Nanobody variants against ribosome-binding factor A

A glutamate stands near the end of a helix in ribosome-binding factor A, a bacterial protein that helps the small ribosomal subunit mature. With the phenylalanine beside it and the loop and strand that follow, it forms the site this nanobody faces.

Target sequence: MAEGRRVKRYADLIKRVVSEVIEFKLNDPNKGMVTLTRVKVSPDLRIATIYYTVLGDEKQRAKTKEVLNRSRSFIRSEIKPFITSRWLPELRFFYDETMDYAERIDSLLKSIKNDADSEEE

Starting nanobody: QLQLVESGGGLVQAGGSLRLSCTASGSRGSSGWFRQGPGKEREFVAYISSRDGSTYYADSVKGRFTISRDNAKNTLYLQMNSLKSEDTAVYYCAAKAYIGGNWLFVWGKGTRVTVSS

Predicted complex (target, then binder):
Amino acid sequence: MAEGRRVKRYADLIKRVVSEVIEFKLNDPNKGMVTLTRVKVSPDLRIATIYYTVLGDEKQRAKTKEVLNRSRSFIRSEIKPFITSRWLPELRFFYDETMDYAERIDSLLKSIKNDADSEEE
Amino acid sequence: QLQLVESGGGLVQAGGSLRLSCTASGSRGSSGWFRQGPGKEREFVAYISSRDGSTYYADSVKGRFTISRDNAKNTLYLQMNSLKSEDTAVYYCAAKAYIGGNWLFVWGKGTRVTVSS
């Protein structure tokens, strides 16, 4: 139980710090408007599997994939100050195939309305 | 609560210009413009980086459109020049925002641009 909670807290940390690096530190025009949807971390904390989506067409999706893959070392170095484990994890990026484009847009629009702590209806 | 409100759409003749605005209080990340033409999928138009204000454009609009942002007013702009009929679309602004511990995409409701010959 403590191991599962440790792994989950670590995945949440990785999602946060990698997202910040991509948004504010990664200086590659082809990254696009990308966001992370899910992070899974191996039990030994050595591998972070990072799922993402990006706004745009299939051409932009291909560009974003290339950028993330070639930027893995840069992103790892930028998150290092936040990592307290013995090992800095390997980063593996995968497009989040669980939604189609229309469903992603609709879900994002609904989350704006519902994520505020206030009642809209 | 983050809300995006577009304005500035309308009817314009080919060769003309329009300036779109999008007010986005609370946005902290990159922001941009997308458009959806009749019978087409939503496509990227332009975005501006939160890091350093660098701008990026779809090939179809390079040299004609200019994205800019006024951070003091939380307003994103799209200056559209030399408009063509193929620019006819509903234009949406989008932004990344940090909400509830997550970076999420936030969209406006869109503003219609019609370019007539």
């Amino acid at each position: 139980m403590a191991e599962g909670r440790r792994v989950k807290r670590y995945a949440d940390l990785i999602k946060r710090v990698v997202s910040e690096v991509i948004e504010f530190k990664l200086n590659d025009p082809n990254k696009g408007m990308v966001t992370l949807t899910r992070v899974k971390v191996s039990p030994d904390l050595r591998i972070a599997t990072i799922y993402y989506t990006v706004l745009g067409d299939e051409k932009q999706r291909a560009k974003t994939k290339e950028v993330l893959n070639r930027s893995r070392s840069f992103i790892r170095s930028e998150i290092k100050p936040f990592i307290t484990s013995r090992w800095l994890p390997e980063l593996r990026f995968f497009y989040d195939e669980t939604m189609d484009y229309a469903e992603r847009i609709d879900s994002l629009l609904k989350s704006i309305k519902n994520d505020a702590d206030s009642e809209e209806e | 609560q983050l809300q995006l409100v577009e304005s500035g759409g309308g009817l314009v003749q080919a060769g003309g210009s329009l300036r779109l605005s999008c007010t986005a209080s609370g946005s902290r990340g990159s922001s941009g413009w997308f458009r959806q033409g009749p019978g087409k999928e939503r496509e990227f138009v332009a975005y501006i980086s939160s890091r350093d204000g660098s701008t990026y454009y779809a090939d179809s609009v390079k040299g004609r459109f200019t994205i800019s942002r006024d951070n003091a007013k939380n307003t994103l702009y799209l200056q559209m020049n030399s408009l063509k009929s193929e620019d006819t679309a509903v234009y949406y602004c989008a932004a990344k925002a940090y909400i509830g511990g997550n970076w999420l995409f936030v969209w406006g409701k869109g503003t219609r641009v019609t370019v007539s010959s």

Structures and outcomes here are computed, not measured, with each edit's effect inferred from how a model rates the interface. Numbering runs sequentially along each chain, not by an antibody scheme.

At the start, the binder's S30 and S50 hydrogen bond to that glutamate, target E23, and its K96 forms a salt bridge with it. From CDR3, W103 lies against target F24 and F105 covers the neighbouring strands, while framework residues F34 and W107 meet target L55.

The first step makes A94S/W103Y, and the modelled interaction gets weaker. A94, just before CDR3, only grazes target M33 and L55, whereas W103 rests on target F24 and hydrogen bonds through its backbone to target T35. The variant cannot be placed reliably, so there are no new contacts to read. Shrinking the indole to a phenol is a plausible cause, but the two edits are not separated.

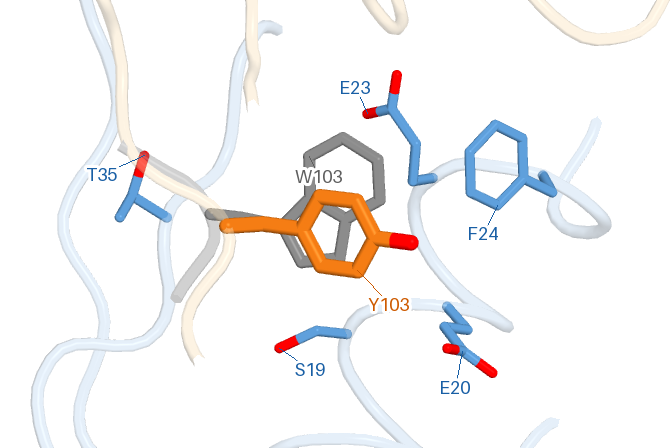
W103Y near target E23, F24 and T35, with the old side chain in gray, the new in orange and target residues in blue. Dashes in these pictures mark polar contacts in a single prediction; a bond that most other predictions lack is treated as absent in the text.

F105Y, also made on the starting design, weakens the modelled interaction. The phenylalanine sits among target M33, V34, T35, T53 and L55, and with tyrosine no dependable binding pose emerges. The only addition is a hydroxyl, which suggests that this largely nonpolar patch lacks either room for it or a suitable partner.

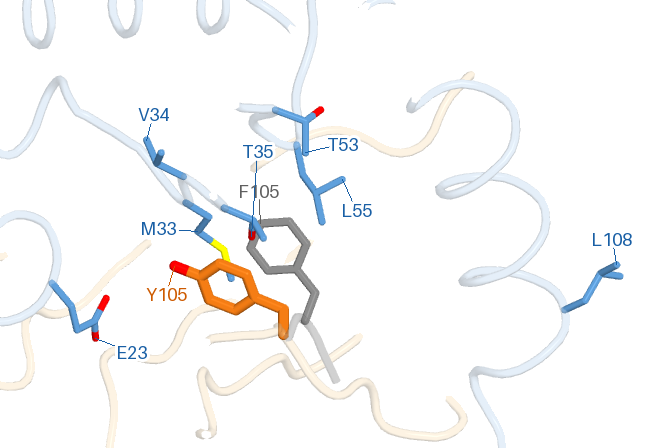
F105Y among target M33, V34, T35, T53 and L55.

With I99E, in the middle of CDR3, the modelled interaction is about unchanged. Neither side chain makes lasting contact with the target, which may be why a new charge is tolerated. The binder shifts and its K96 stops packing against target T35. The edit is not kept.

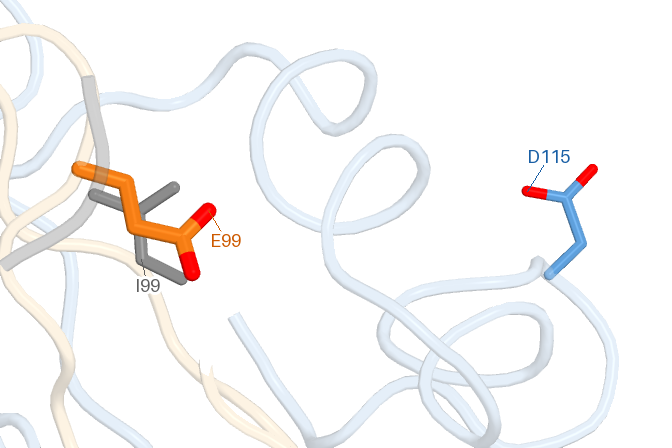
I99E, shown with target D115.

The next step, S30N/I99V, gives a weaker modelled interaction. S30 in CDR1 hydrogen bonds to target E23 through both backbone and hydroxyl, while I99 has no regular partner. The variant's position on the target is uncertain. I suspect the longer asparagine cannot reproduce serine's close hold, especially as position 99 tolerates glutamate, though the valine is not tested alone.

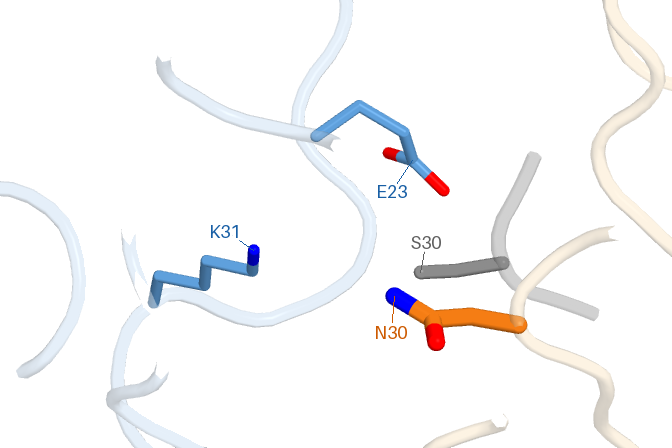
S30N beside target E23 and K31.

At the base of CDR3, K96S makes the modelled interaction weaker. Besides its salt bridge to target E23, the lysine leans on E23 and T35 and hydrogen bonds to the backbone of target V34. With serine, the model finds no convincing arrangement. Serine is probably too short to span the gap between the target's helix and strand.

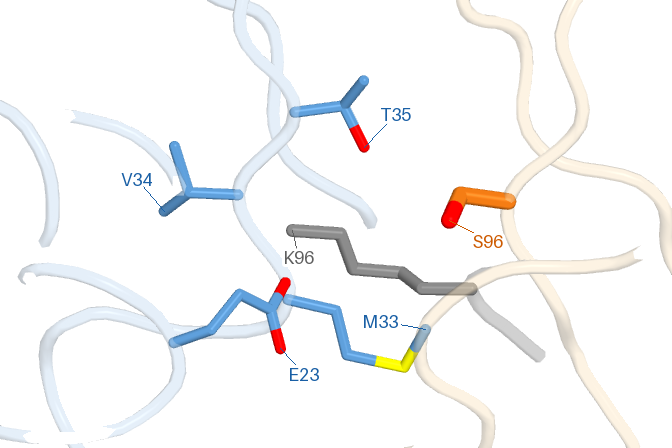
K96S with target E23, M33, V34 and T35.

Y47H, at the edge of CDR2, leaves the modelled interaction much as it is. Tyrosine covers target G32 and M33, while the smaller histidine keeps only M33, and binder K96 loses its packing on target T35. A ring against the methionine seems to be enough here, but with no gain the tyrosine stays.

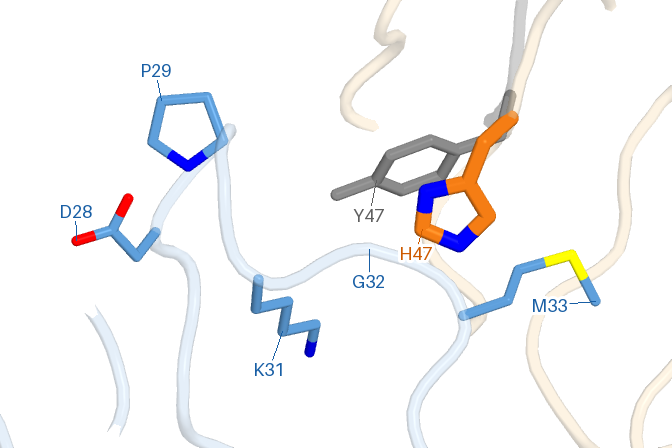
Y47H along the target loop at P29, G32 and M33.

When W103F is tried alone, the modelled interaction weakens. Where tryptophan has its contacts with target F24 and T35, phenylalanine yields no trustworthy complex. An aromatic ring is evidently not sufficient, and the broader face of the indole may be needed to cover the helix.

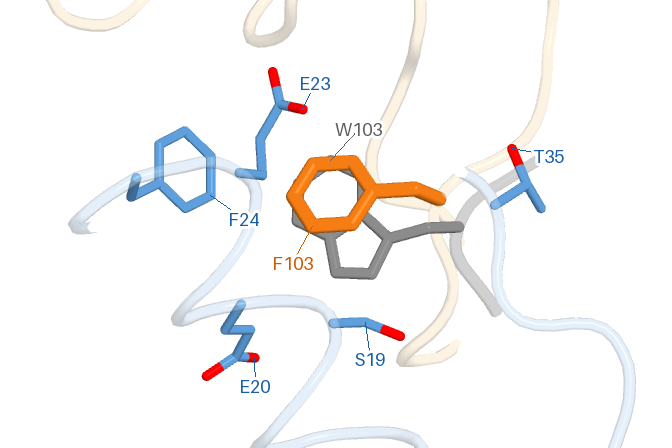
W103F facing target S19, E20, E23, F24 and T35.

One residue along, L104Y makes no real difference to the modelled interaction. Although both its neighbours touch the target, neither leucine nor tyrosine does so consistently. The pose adjusts, with binder W103 gaining contact with target E23 and binder F34 leaving target M33. The start remains the best design so far.

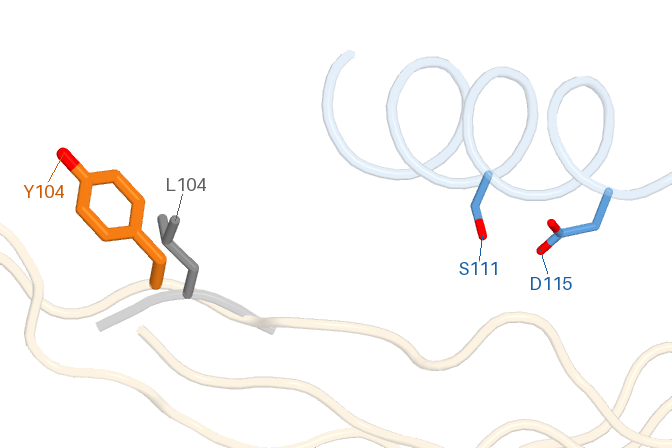
L104Y, shown with target S111 and D115.

In CDR1, G29P yields a weaker modelled interaction. The glycine just brushes target E23, and the proline variant has no well-defined placement. Proline restricts the backbone and removes an amide hydrogen, so it may distort the loop that presents binder S30 to the glutamate.

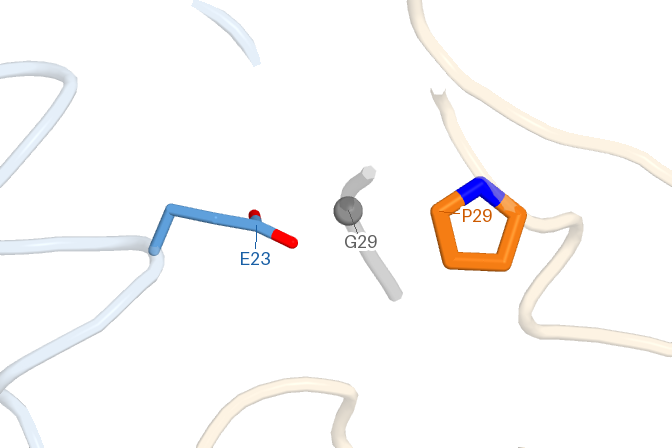
G29P near target E23, with the variant laid onto the earlier design's pose.

At the same position, G29Y makes the modelled interaction stronger. The new ring packs against target E23 and F24, covering helix surface that glycine cannot reach, which probably explains the gain. As the binder resettles, its W103 meets target E23 and its D59 forms a salt bridge with target K59, while its N102 loses a hydrogen bond to target K15. The position clearly does not require glycine, and G29Y is carried forward.

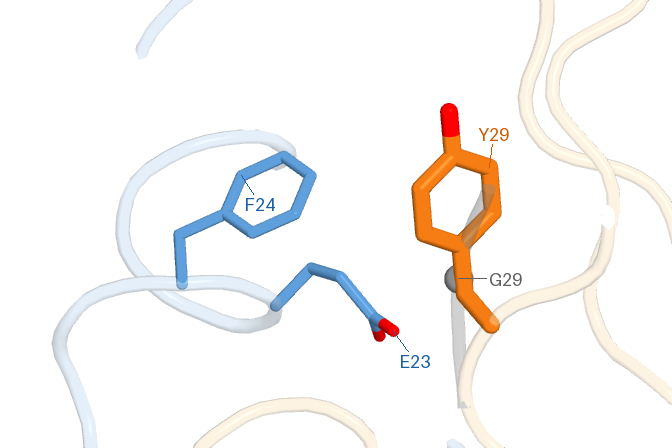
G29Y beside target E23 and F24.

Adding R28I next door strengthens the modelled interaction further. Neither arginine nor isoleucine holds a contact with the target, and the one gain is elsewhere, where binder R51 now lies against target K25. The contacts do not really explain this result, though an effect on the shape of CDR1 is possible. The best design so far now carries R28I/G29Y.

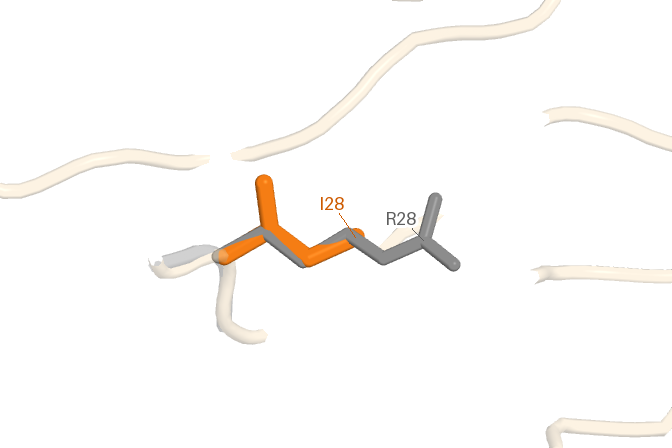
R28I, with the old binder laid onto the new pose and no target residue near enough to draw.

On that background, F105R makes the modelled interaction far weaker. Phenylalanine packs against target M33, V34, T35 and L55. Arginine keeps only the L55 packing, hydrogen bonds to target T35 and T53, and forms a salt bridge with target E103. The binder moves, so that its W103 loses the backbone bond to T35 and its K96 no longer packs on target E23, although it picks up other contacts. As with tyrosine, polarity seems a poor fit for this patch, even when the new groups find partners.

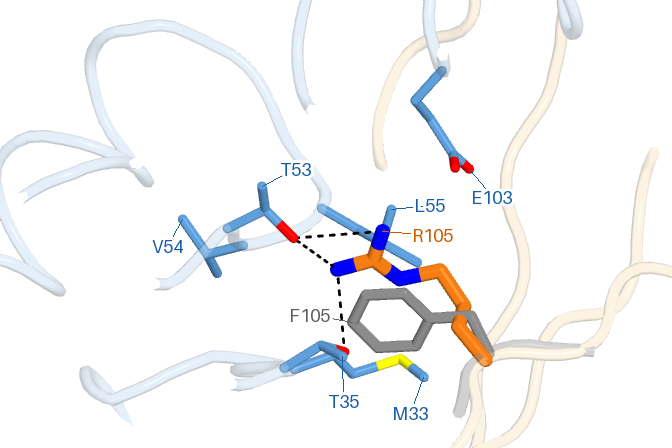
F105R with target M33, T35, T53, L55 and E103, the old binder laid onto the new pose.

The following step makes R51D/K96H, and the modelled interaction gets stronger. In CDR2, R51 lies along target F24, K25 and N27 and hydrogen bonds to N27. Aspartate gives up that bond and the K25 contact but forms a salt bridge with target K31, a sensible match for a stretch bearing lysines.

H96, meanwhile, trades the salt bridge with target E23 for hydrogen bonds to E23 and T35, packs on both, and keeps the bond to the target V34 backbone. Unlike serine, it evidently spans helix and strand. In the shifted pose, binder Y47 also bonds to the backbone of target G32. Neither edit can be credited alone, and both join the best design so far.

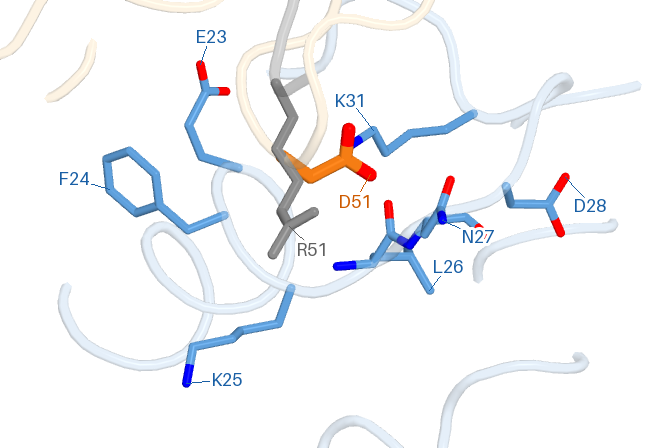
R51D among target F24, K25, N27 and K31.

With S31Y/N102D, the modelled interaction becomes weaker. Binder position 31 only skims target M33 as either serine or tyrosine, while in CDR3 the aspartate turns a glancing contact with target K15 into a salt bridge. Nothing in these contacts accounts for the loss. The tyrosine might crowd the binder's own loops, but either edit could be responsible.

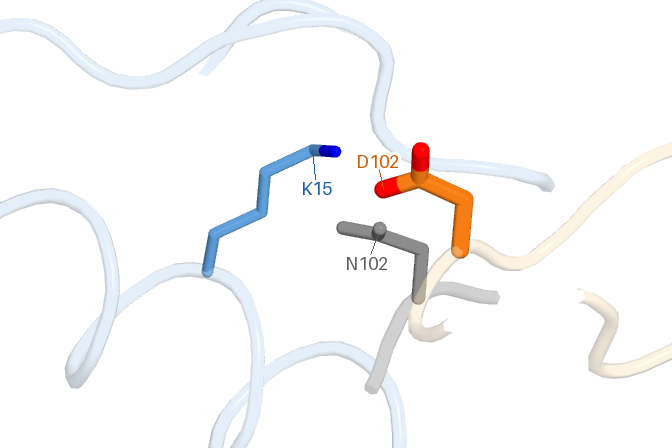
N102D beside target K15.

W103L weakens the modelled interaction sharply. Tryptophan by now covers target S19, E23 and F24. Leucine keeps S19 and E23 but loses both F24 and the backbone bond to target T35. Binder H96 also stops packing on T35, and Y47 loses its bond to target G32. New contacts from binder Y98 to target E20 and from N102 to target I112 do not compensate. Together with the phenylalanine and tyrosine variants, this points to a need for the full indole.

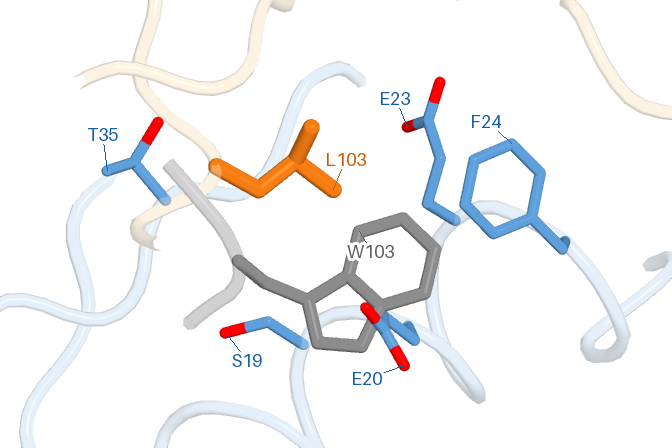
W103L facing target S19, E20, E23, F24 and T35.

Back in CDR2, D52G leaves the modelled interaction about level. The aspartate hydrogen bonds to target N27, whereas glycine has no persistent contact. The binder shifts, losing the bonds from S50 to target E23 and from Y47 to target G32, while its S54, Y56 and D59 pick up target P29, K63 and K59, respectively. Gains and losses appear to cancel, and D52 is retained.

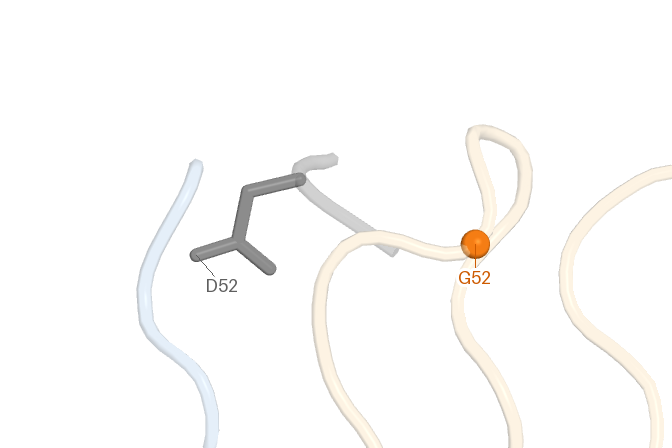
D52G, with the old binder laid onto the new pose and no target residue close enough to show.

The best design overall carries R28I/G29Y/R51D/K96H. Its modelled interaction is far stronger than that of the start, and its interface is predicted with confidence.

Final nanobody: QLQLVESGGGLVQAGGSLRLSCTASGSIYSSGWFRQGPGKEREFVAYISSDDGSTYYADSVKGRFTISRDNAKNTLYLQMNSLKSEDTAVYYCAAHAYIGGNWLFVWGKGTRVTVSS

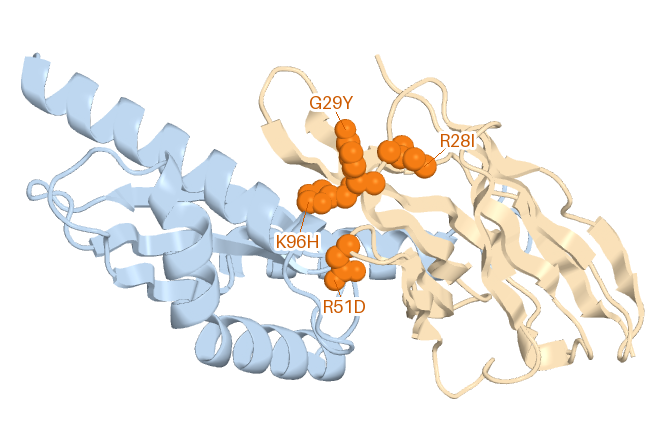
The whole final complex, with the target in pale blue, the binder in pale orange and the side chains that differ from the start as orange spheres.

The predictions favor a binder that surrounds target E23 with hydrogen bonds and lays aromatic rings on either side. In the best design those bonds come from S30, S50 and H96, and position 96 appears to need a donor long enough to link the glutamate to the strand at target V34 and T35. The preferred rings are tyrosine at 29 and tryptophan at 103 against the helix around target F24, and phenylalanine at 105 on the patch from target M33 to L55, flanked by binder F34 and W107. Aspartate at 51, near target K31, is favored in combination with H96, and isoleucine at 28 helps without a direct contact.

Binder positions 47, 52, 99 and 104 tolerate the single edits tried. The predictions argue against proline at 29, serine at 96, a smaller side chain at 103 and a polar or charged one at 105. They also caution against trusting a new salt bridge on its own, particularly one that comes at the expense of aromatic packing.